User: Here are a target, a DUF1652 domain-containing protein from Pseudomonas, and a minibinder.

Target: MFSLMDLRALLEQGFAPLACDCVLGDASLSVRVYDRESGRVDLMVAGIALGGLRQREDAVRLLKELQDELAFNALRRAQS

Starting design: SNFSQAEFLRAFLENLPAIVNGRIVFRPRLADGEVKVGTGSPWRSLRLIRRFLEEMRREFPDLAELIDEIMETVEEKRRELEEERRRQ

This is the structural model for those sequences.
Amino acid sequence: MFSLMDLRALLEQGFAPLACDCVLGDASLSVRVYDRESGRVDLMVAGIALGGLRQREDAVRLLKELQDELAFNALRRAQS
Amino acid sequence: SNFSQAEFLRAFLENLPAIVNGRIVFRPRLADGEVKVGTGSPWRSLRLIRRFLEEMRREFPDLAELIDEIMETVEEKRRELEEERRRQ
């Protein structure tokens, strides 16, 4: 059974060594990903629907998407 | 837990310049779908942020003061861009 605690742990582990803070609303998830030492924020996501994250496979897909966006954004900034 | 919606919004305010210029990946969920902020013009970014804050104000009325503070900062930035355009 994939719980909200499992979801939080998946995201926190998936962004390591960056820190990941989660806010759980009634039906939504918001996320801040940041560097623990400097406090620099790299990603903020607001209002992800929890209904689409009922299974581990859904959460893994989300995590991969966000990791890819972080990597793409870092590459984009270096090329600008 | 320690991390709350108010703390999320305060971090948003503190990092607003980096959100507008795209250094921070920001994905607000808006009523008409998910969007990415900072991948287009600063005008588009500020417009999307305003829409996000309006939706947040409706959803979290107890955070209205904080949201209005962020909105004021967004409007200051918008006015700066308008002044800059007129001088060009």

How does the binder sit?

Advisor: All structures and binding effects here are computed predictions, not experimental findings. The binder's first strand pairs with the target's backbone at Asp42, Met44 and Ala46. Binder Val25 and Arg27 reach a target helix, Arg27 forming salt bridges with its Glu65 and Glu69, while the binder's first helix rests against the target's strands. Each candidate is made from, and compared with, the best design so far.

User: Predicted gain, loss or no change from V25L?

Advisor: Loss. Leucine keeps this strand position's backbone hydrogen bonds but loses valine's packing against target Leu43 and Leu70. The shorter, branched valine probably fits better between strand and helix.

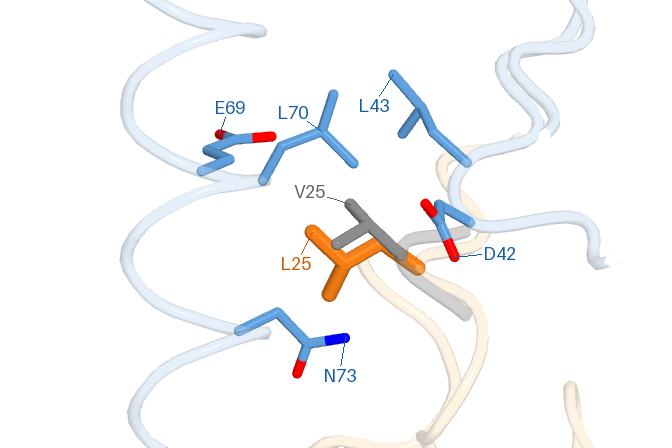
V25L near target Leu43, Glu69, Leu70 and Asn73, with the old side chain gray, the new orange and the target blue. Throughout, dashed lines are the polar contacts of just the one model drawn; the text goes by what most predictions agree on, which may be fewer bonds.

User: Explain whether N15M gains or loses predicted affinity.

Advisor: It loses a great deal. Asn15, in the binder's first helix, lies against target Val41. With methionine, no reliable pose emerges, so contacts cannot explain the loss.

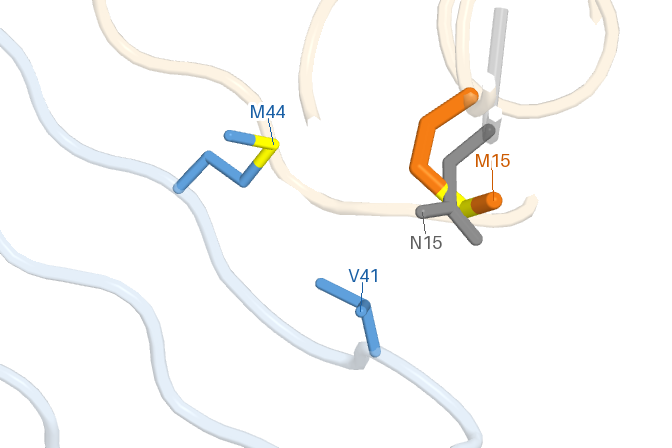
N15M near target Val41 and Met44.

User: Judge G22Y: does modelled binding drop?

Advisor: Yes, it drops. This loop position keeps its backbone hydrogen bonds to target Asn73 and Arg76, and tyrosine adds packing against Arg76. However, binder Arg23 loses its hydrogen bond to target Val41's backbone, suggesting the loop needs glycine's flexibility.

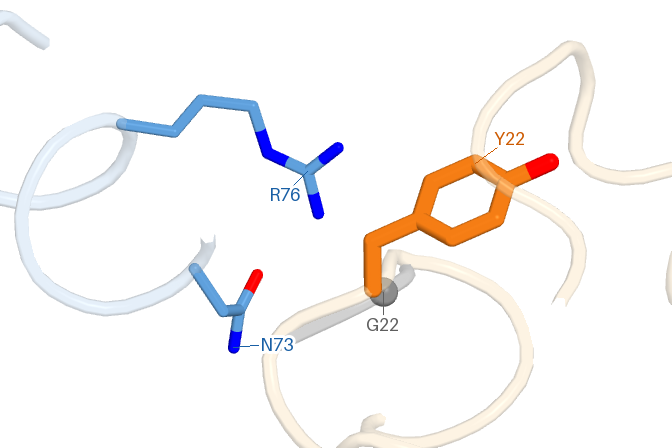
G22Y near target Asn73 and Arg76.

User: After I24N, is predicted binding going down?

Advisor: Yes, sharply. Ile24, in the same loop, packs against target Val41, Asp42 and Leu43. Asparagine yields no dependable pose; a polar amide presumably suits this largely hydrophobic patch poorly.

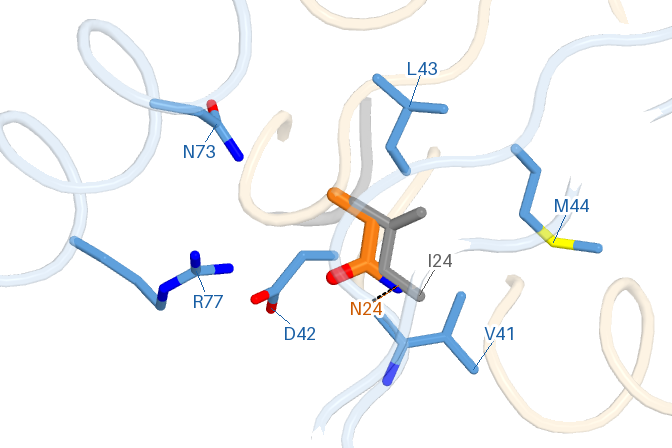
I24N near target Val41, Asp42 and Leu43.

User: Does N15A help or hurt in the predictions?

Advisor: It hurts badly. Alanine gives up asparagine's contact with target Val41 and only grazes Met44, while binder Arg23 loses its hydrogen bond to Val41. Despite new contacts elsewhere, Asn15 may be needed to seat the nearby loop.

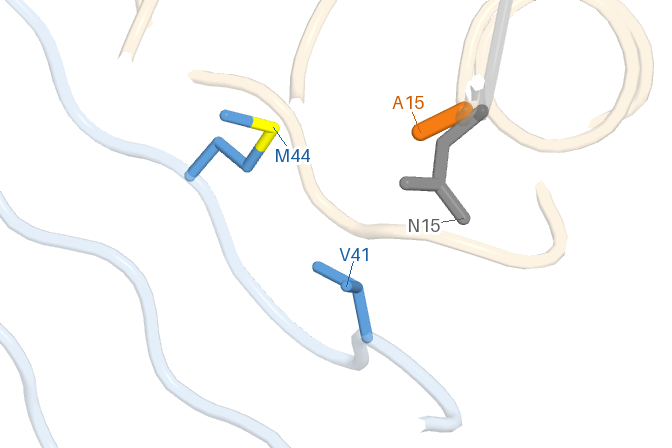
N15A near target Val41 and Met44.

User: Is P28Y a predicted gain, loss or no change?

Advisor: A gain. Both residues only brush target Ala46, so contacts don't explain it. Proline lacks a backbone NH and suits strands poorly, so replacing it may steady the binder's pairing strand. P28Y is carried forward.

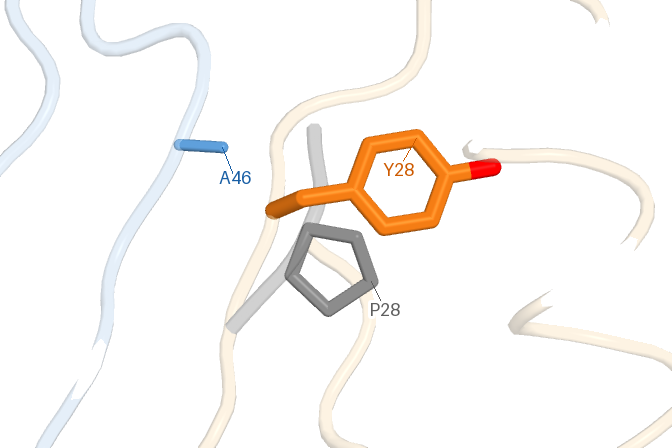
P28Y near target Ala46.

User: Does R29E gain or lose computed affinity?

Advisor: It gains. Further along that strand, glutamate keeps arginine's backbone hydrogen bond with target Ala46 and adds packing against Ile48. It forms no salt bridge with the target, so any role for charge is uncertain. The best design so far now carries P28Y+R29E.

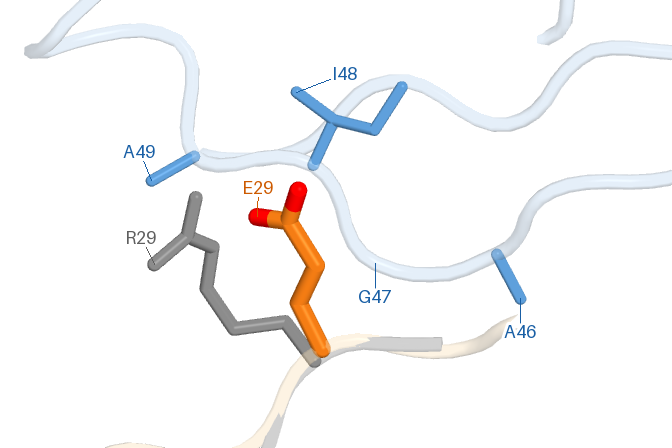
R29E near target Ala46, Gly47 and Ile48.

User: Judge Q5A: does predicted binding fall?

Advisor: Yes, it falls. Gln5, in the first helix, lightly touches target Val23 and Ser30; alanine grazes only Val23. Such faint contacts hardly explain the loss.

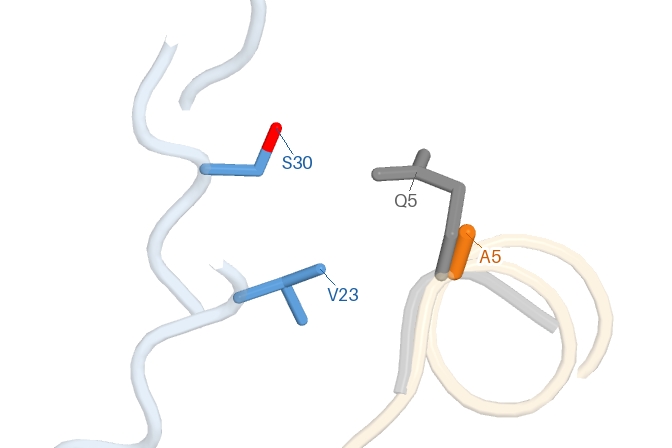
Q5A near target Val23 and Ser30.

User: After F3K, does modelled binding go down?

Advisor: No, it stays about level. Phe3, near the binder's N-terminus, packs against target Asp21, Val23 and Arg32, whereas lysine makes no lasting contact. Binder Ser4 and Phe8 pick up Val23 and Arg32, perhaps compensating. Phe3 stays.

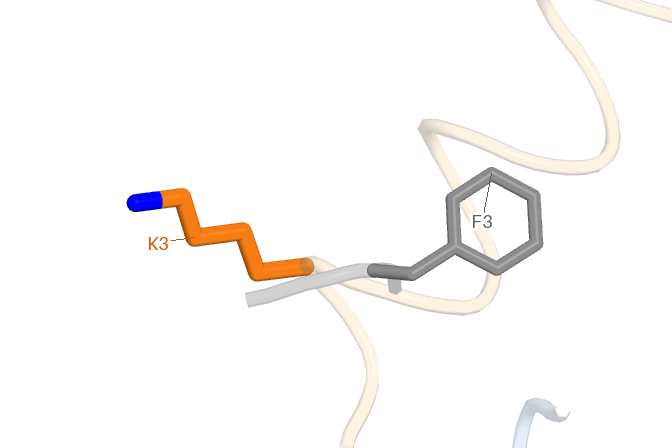
F3K, with the old binder overlaid on the new pose and no target residue near enough to draw.

User: Is K36Y expected to help or hurt?

Advisor: Neither. Lys36, on the second strand, by now only skims target Glu69. Tyrosine packs against that glutamate, but binder Arg27 loses its salt bridge to it, possibly an even trade. Lys36 stays.

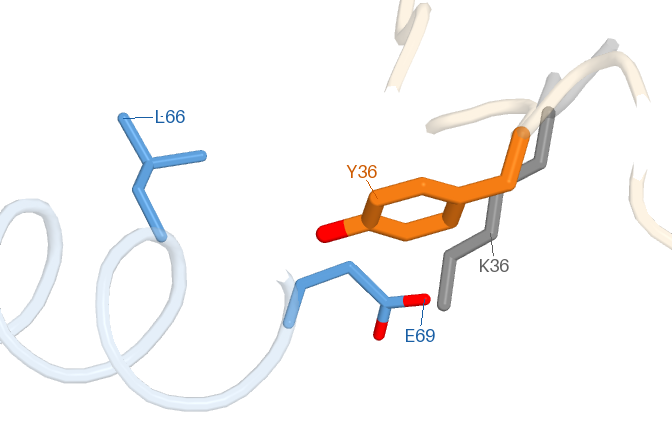
K36Y near target Leu66 and Glu69.

User: Predicted gain, loss or no change from Y28F?

Advisor: Essentially no change. Both rings pack against target Ala46 in this comparison, so the hydroxyl appears dispensable. Tyr28 stays.

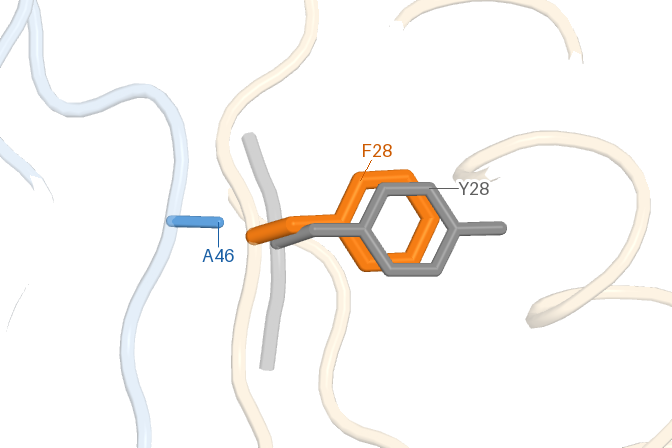
Y28F near target Ala46.

User: Explain whether I24V gains or loses predicted affinity.

Advisor: Neither; it is roughly conserved. Valine loses contact with target Asp42 but retains Val41 and Leu43. Given the asparagine result, hydrophobic character seems to matter more than exact length. Ile24 stays.

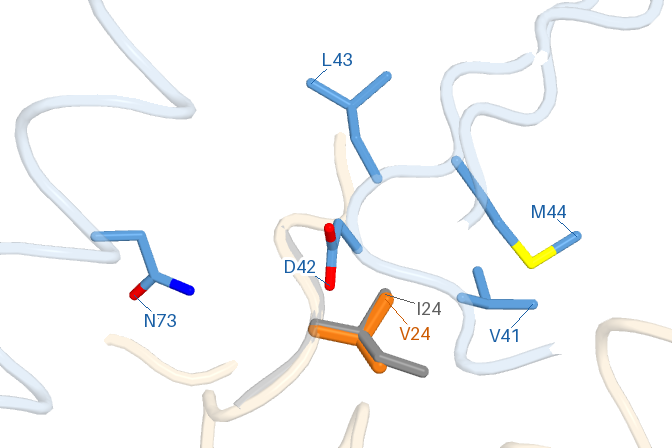
I24V near target Val41, Asp42 and Leu43.

User: Judge F8I: does computed binding drop?

Advisor: Yes, steeply. From the first helix, Phe8 spans target Ser30, Val31, Met44, Val45 and Ala46. Isoleucine reaches just Val23 and Ser30, probably lacking the broad, flat surface needed to cover both strands.

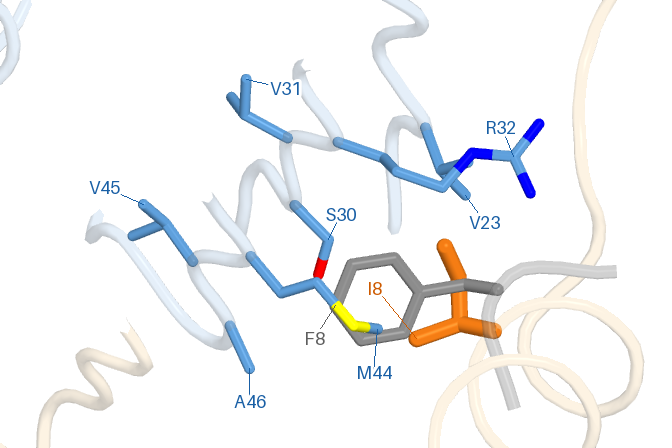
F8I near target Val23, Ser30, Met44, Val45 and Ala46.

User: After V25W, is predicted binding going down?

Advisor: Yes, a long way. Tryptophan adds contacts with target Phe72 and Arg76 and a hydrogen bond to Glu69, but loses valine's Leu70 packing and backbone pairing with Asp42. Binder Gly22's hydrogen bond to target Asn73 also disappears. As with leucine, extra bulk seems to spoil the fit.

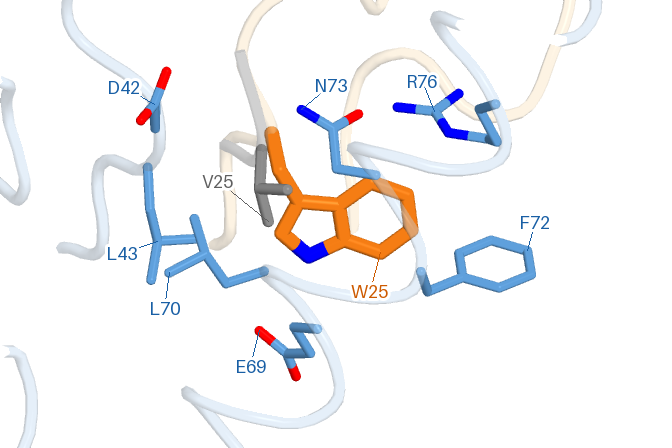
V25W near target Asp42, Glu69, Leu70, Phe72 and Arg76.

User: Does E29I help or hurt modelled binding?

Advisor: It hurts greatly. Isoleucine keeps glutamate's contacts with target Ala46 and Ile48 and adds Gly47, so local contacts don't account for it. Since glutamate also beats arginine, negative charge may be useful here.

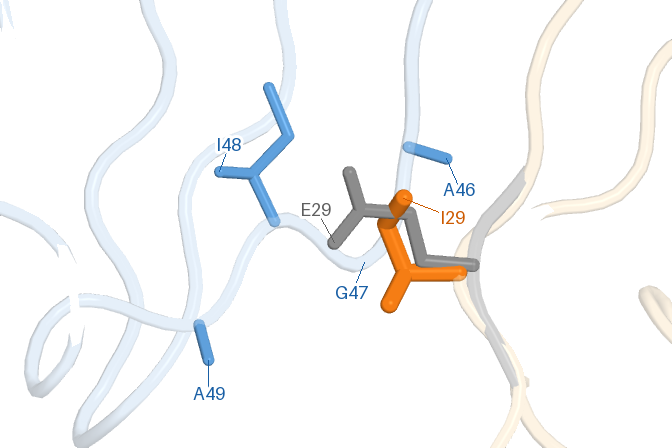
E29I near target Ala46, Gly47 and Ile48.

User: And N15M on the current design: predicted gain, loss or no change?

Advisor: A large loss again. This time there is a pose, with methionine touching target Val41, as asparagine does, plus Met44. But binder Phe8 loses target Val45, and binder Gly22 its hydrogen bond to target Asn73. With alanine also faring badly, asparagine's size and polarity may both count.

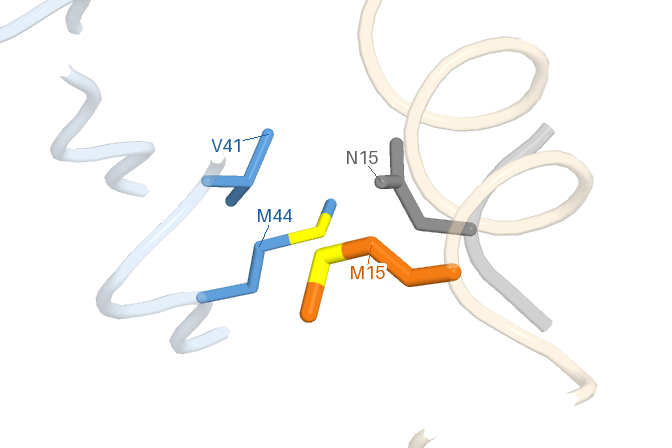
N15M near target Val41 and Met44.

User: Does S4K gain or lose predicted affinity?

Advisor: Neither, to speak of. Near the N-terminus, lysine packs against target Val23, which serine only brushes, while binder Phe3 loses its target contacts. As with F3K, this end seems able to rearrange cheaply. Ser4 stays.

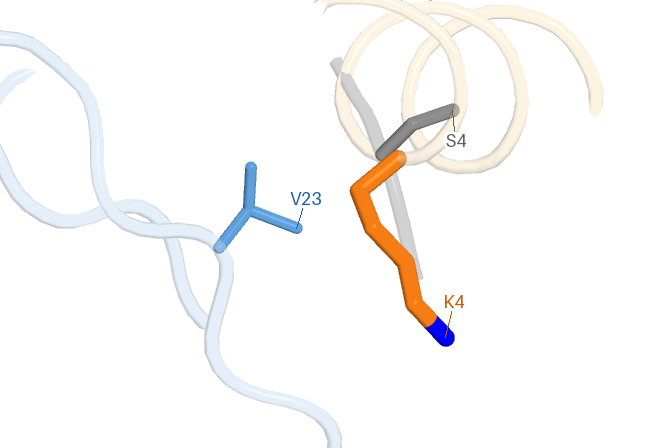
S4K near target Val23.

User: Judge I19V: does computed binding drop?

Advisor: No, it holds about steady. Ile19, in the first helix, only grazes target Met44. Valine has no persistent contact, but there is little to lose, and binder Phe12 now touches Met44. Ile19 stays.

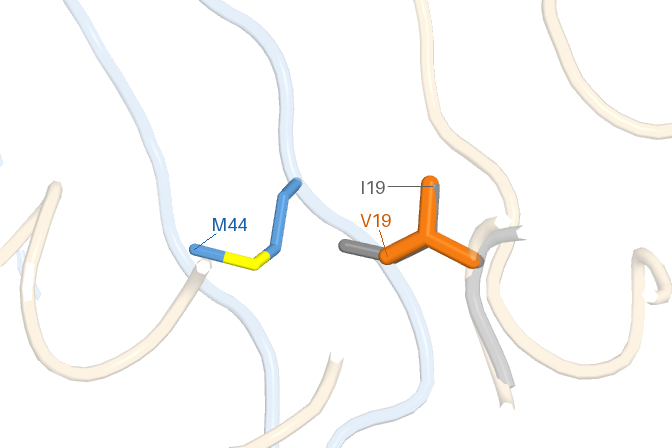
I19V near target Met44.

User: Which design is best overall, and what does this target want?

Advisor: P28Y+R29E, which has a confidently modelled interface and is predicted to bind better than the start.

Final design: SNFSQAEFLRAFLENLPAIVNGRIVFRYELADGEVKVGTGSPWRSLRLIRRFLEEMRREFPDLAELIDEIMETVEEKRRELEEERRRQ

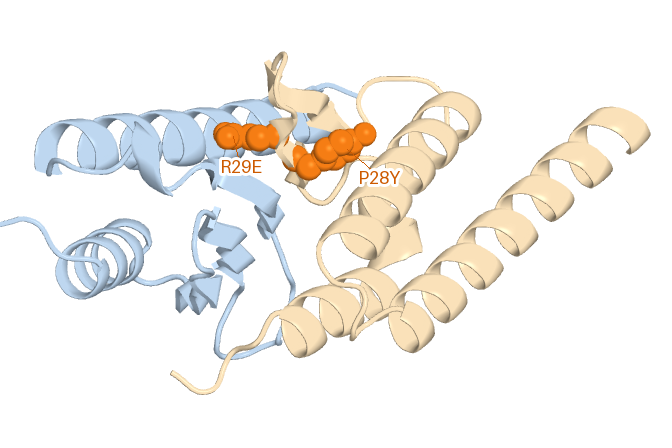
The final complex, with the target pale blue, the binder pale orange and the mutated side chains as orange spheres.

The predictions favor a binder strand paired with target Asp42, Met44 and Ala46. Along it, they favor compact Val25 against target Leu43 and Leu70, tyrosine or phenylalanine over proline at 28, and glutamate at 29. Binder Arg27 forms salt bridges with target Glu65 and Glu69, though no candidate tests replacing it.

In the preceding loop, they favor Gly22 and a branched hydrophobic residue at 24, facing target Val41 and Leu43. In the first helix, they favor Phe8 across the target's strands, Asn15 beside target Val41, and glutamine over alanine at 5. Binder positions 3, 4, 19 and 36 tolerate the substitutions tried.

They disfavor bulk at 22 or 25, a polar residue at 24, isoleucine at 8 or 29, and methionine or alanine at 15. Extra side-chain contacts bring no predicted benefit here when they cost backbone hydrogen bonds.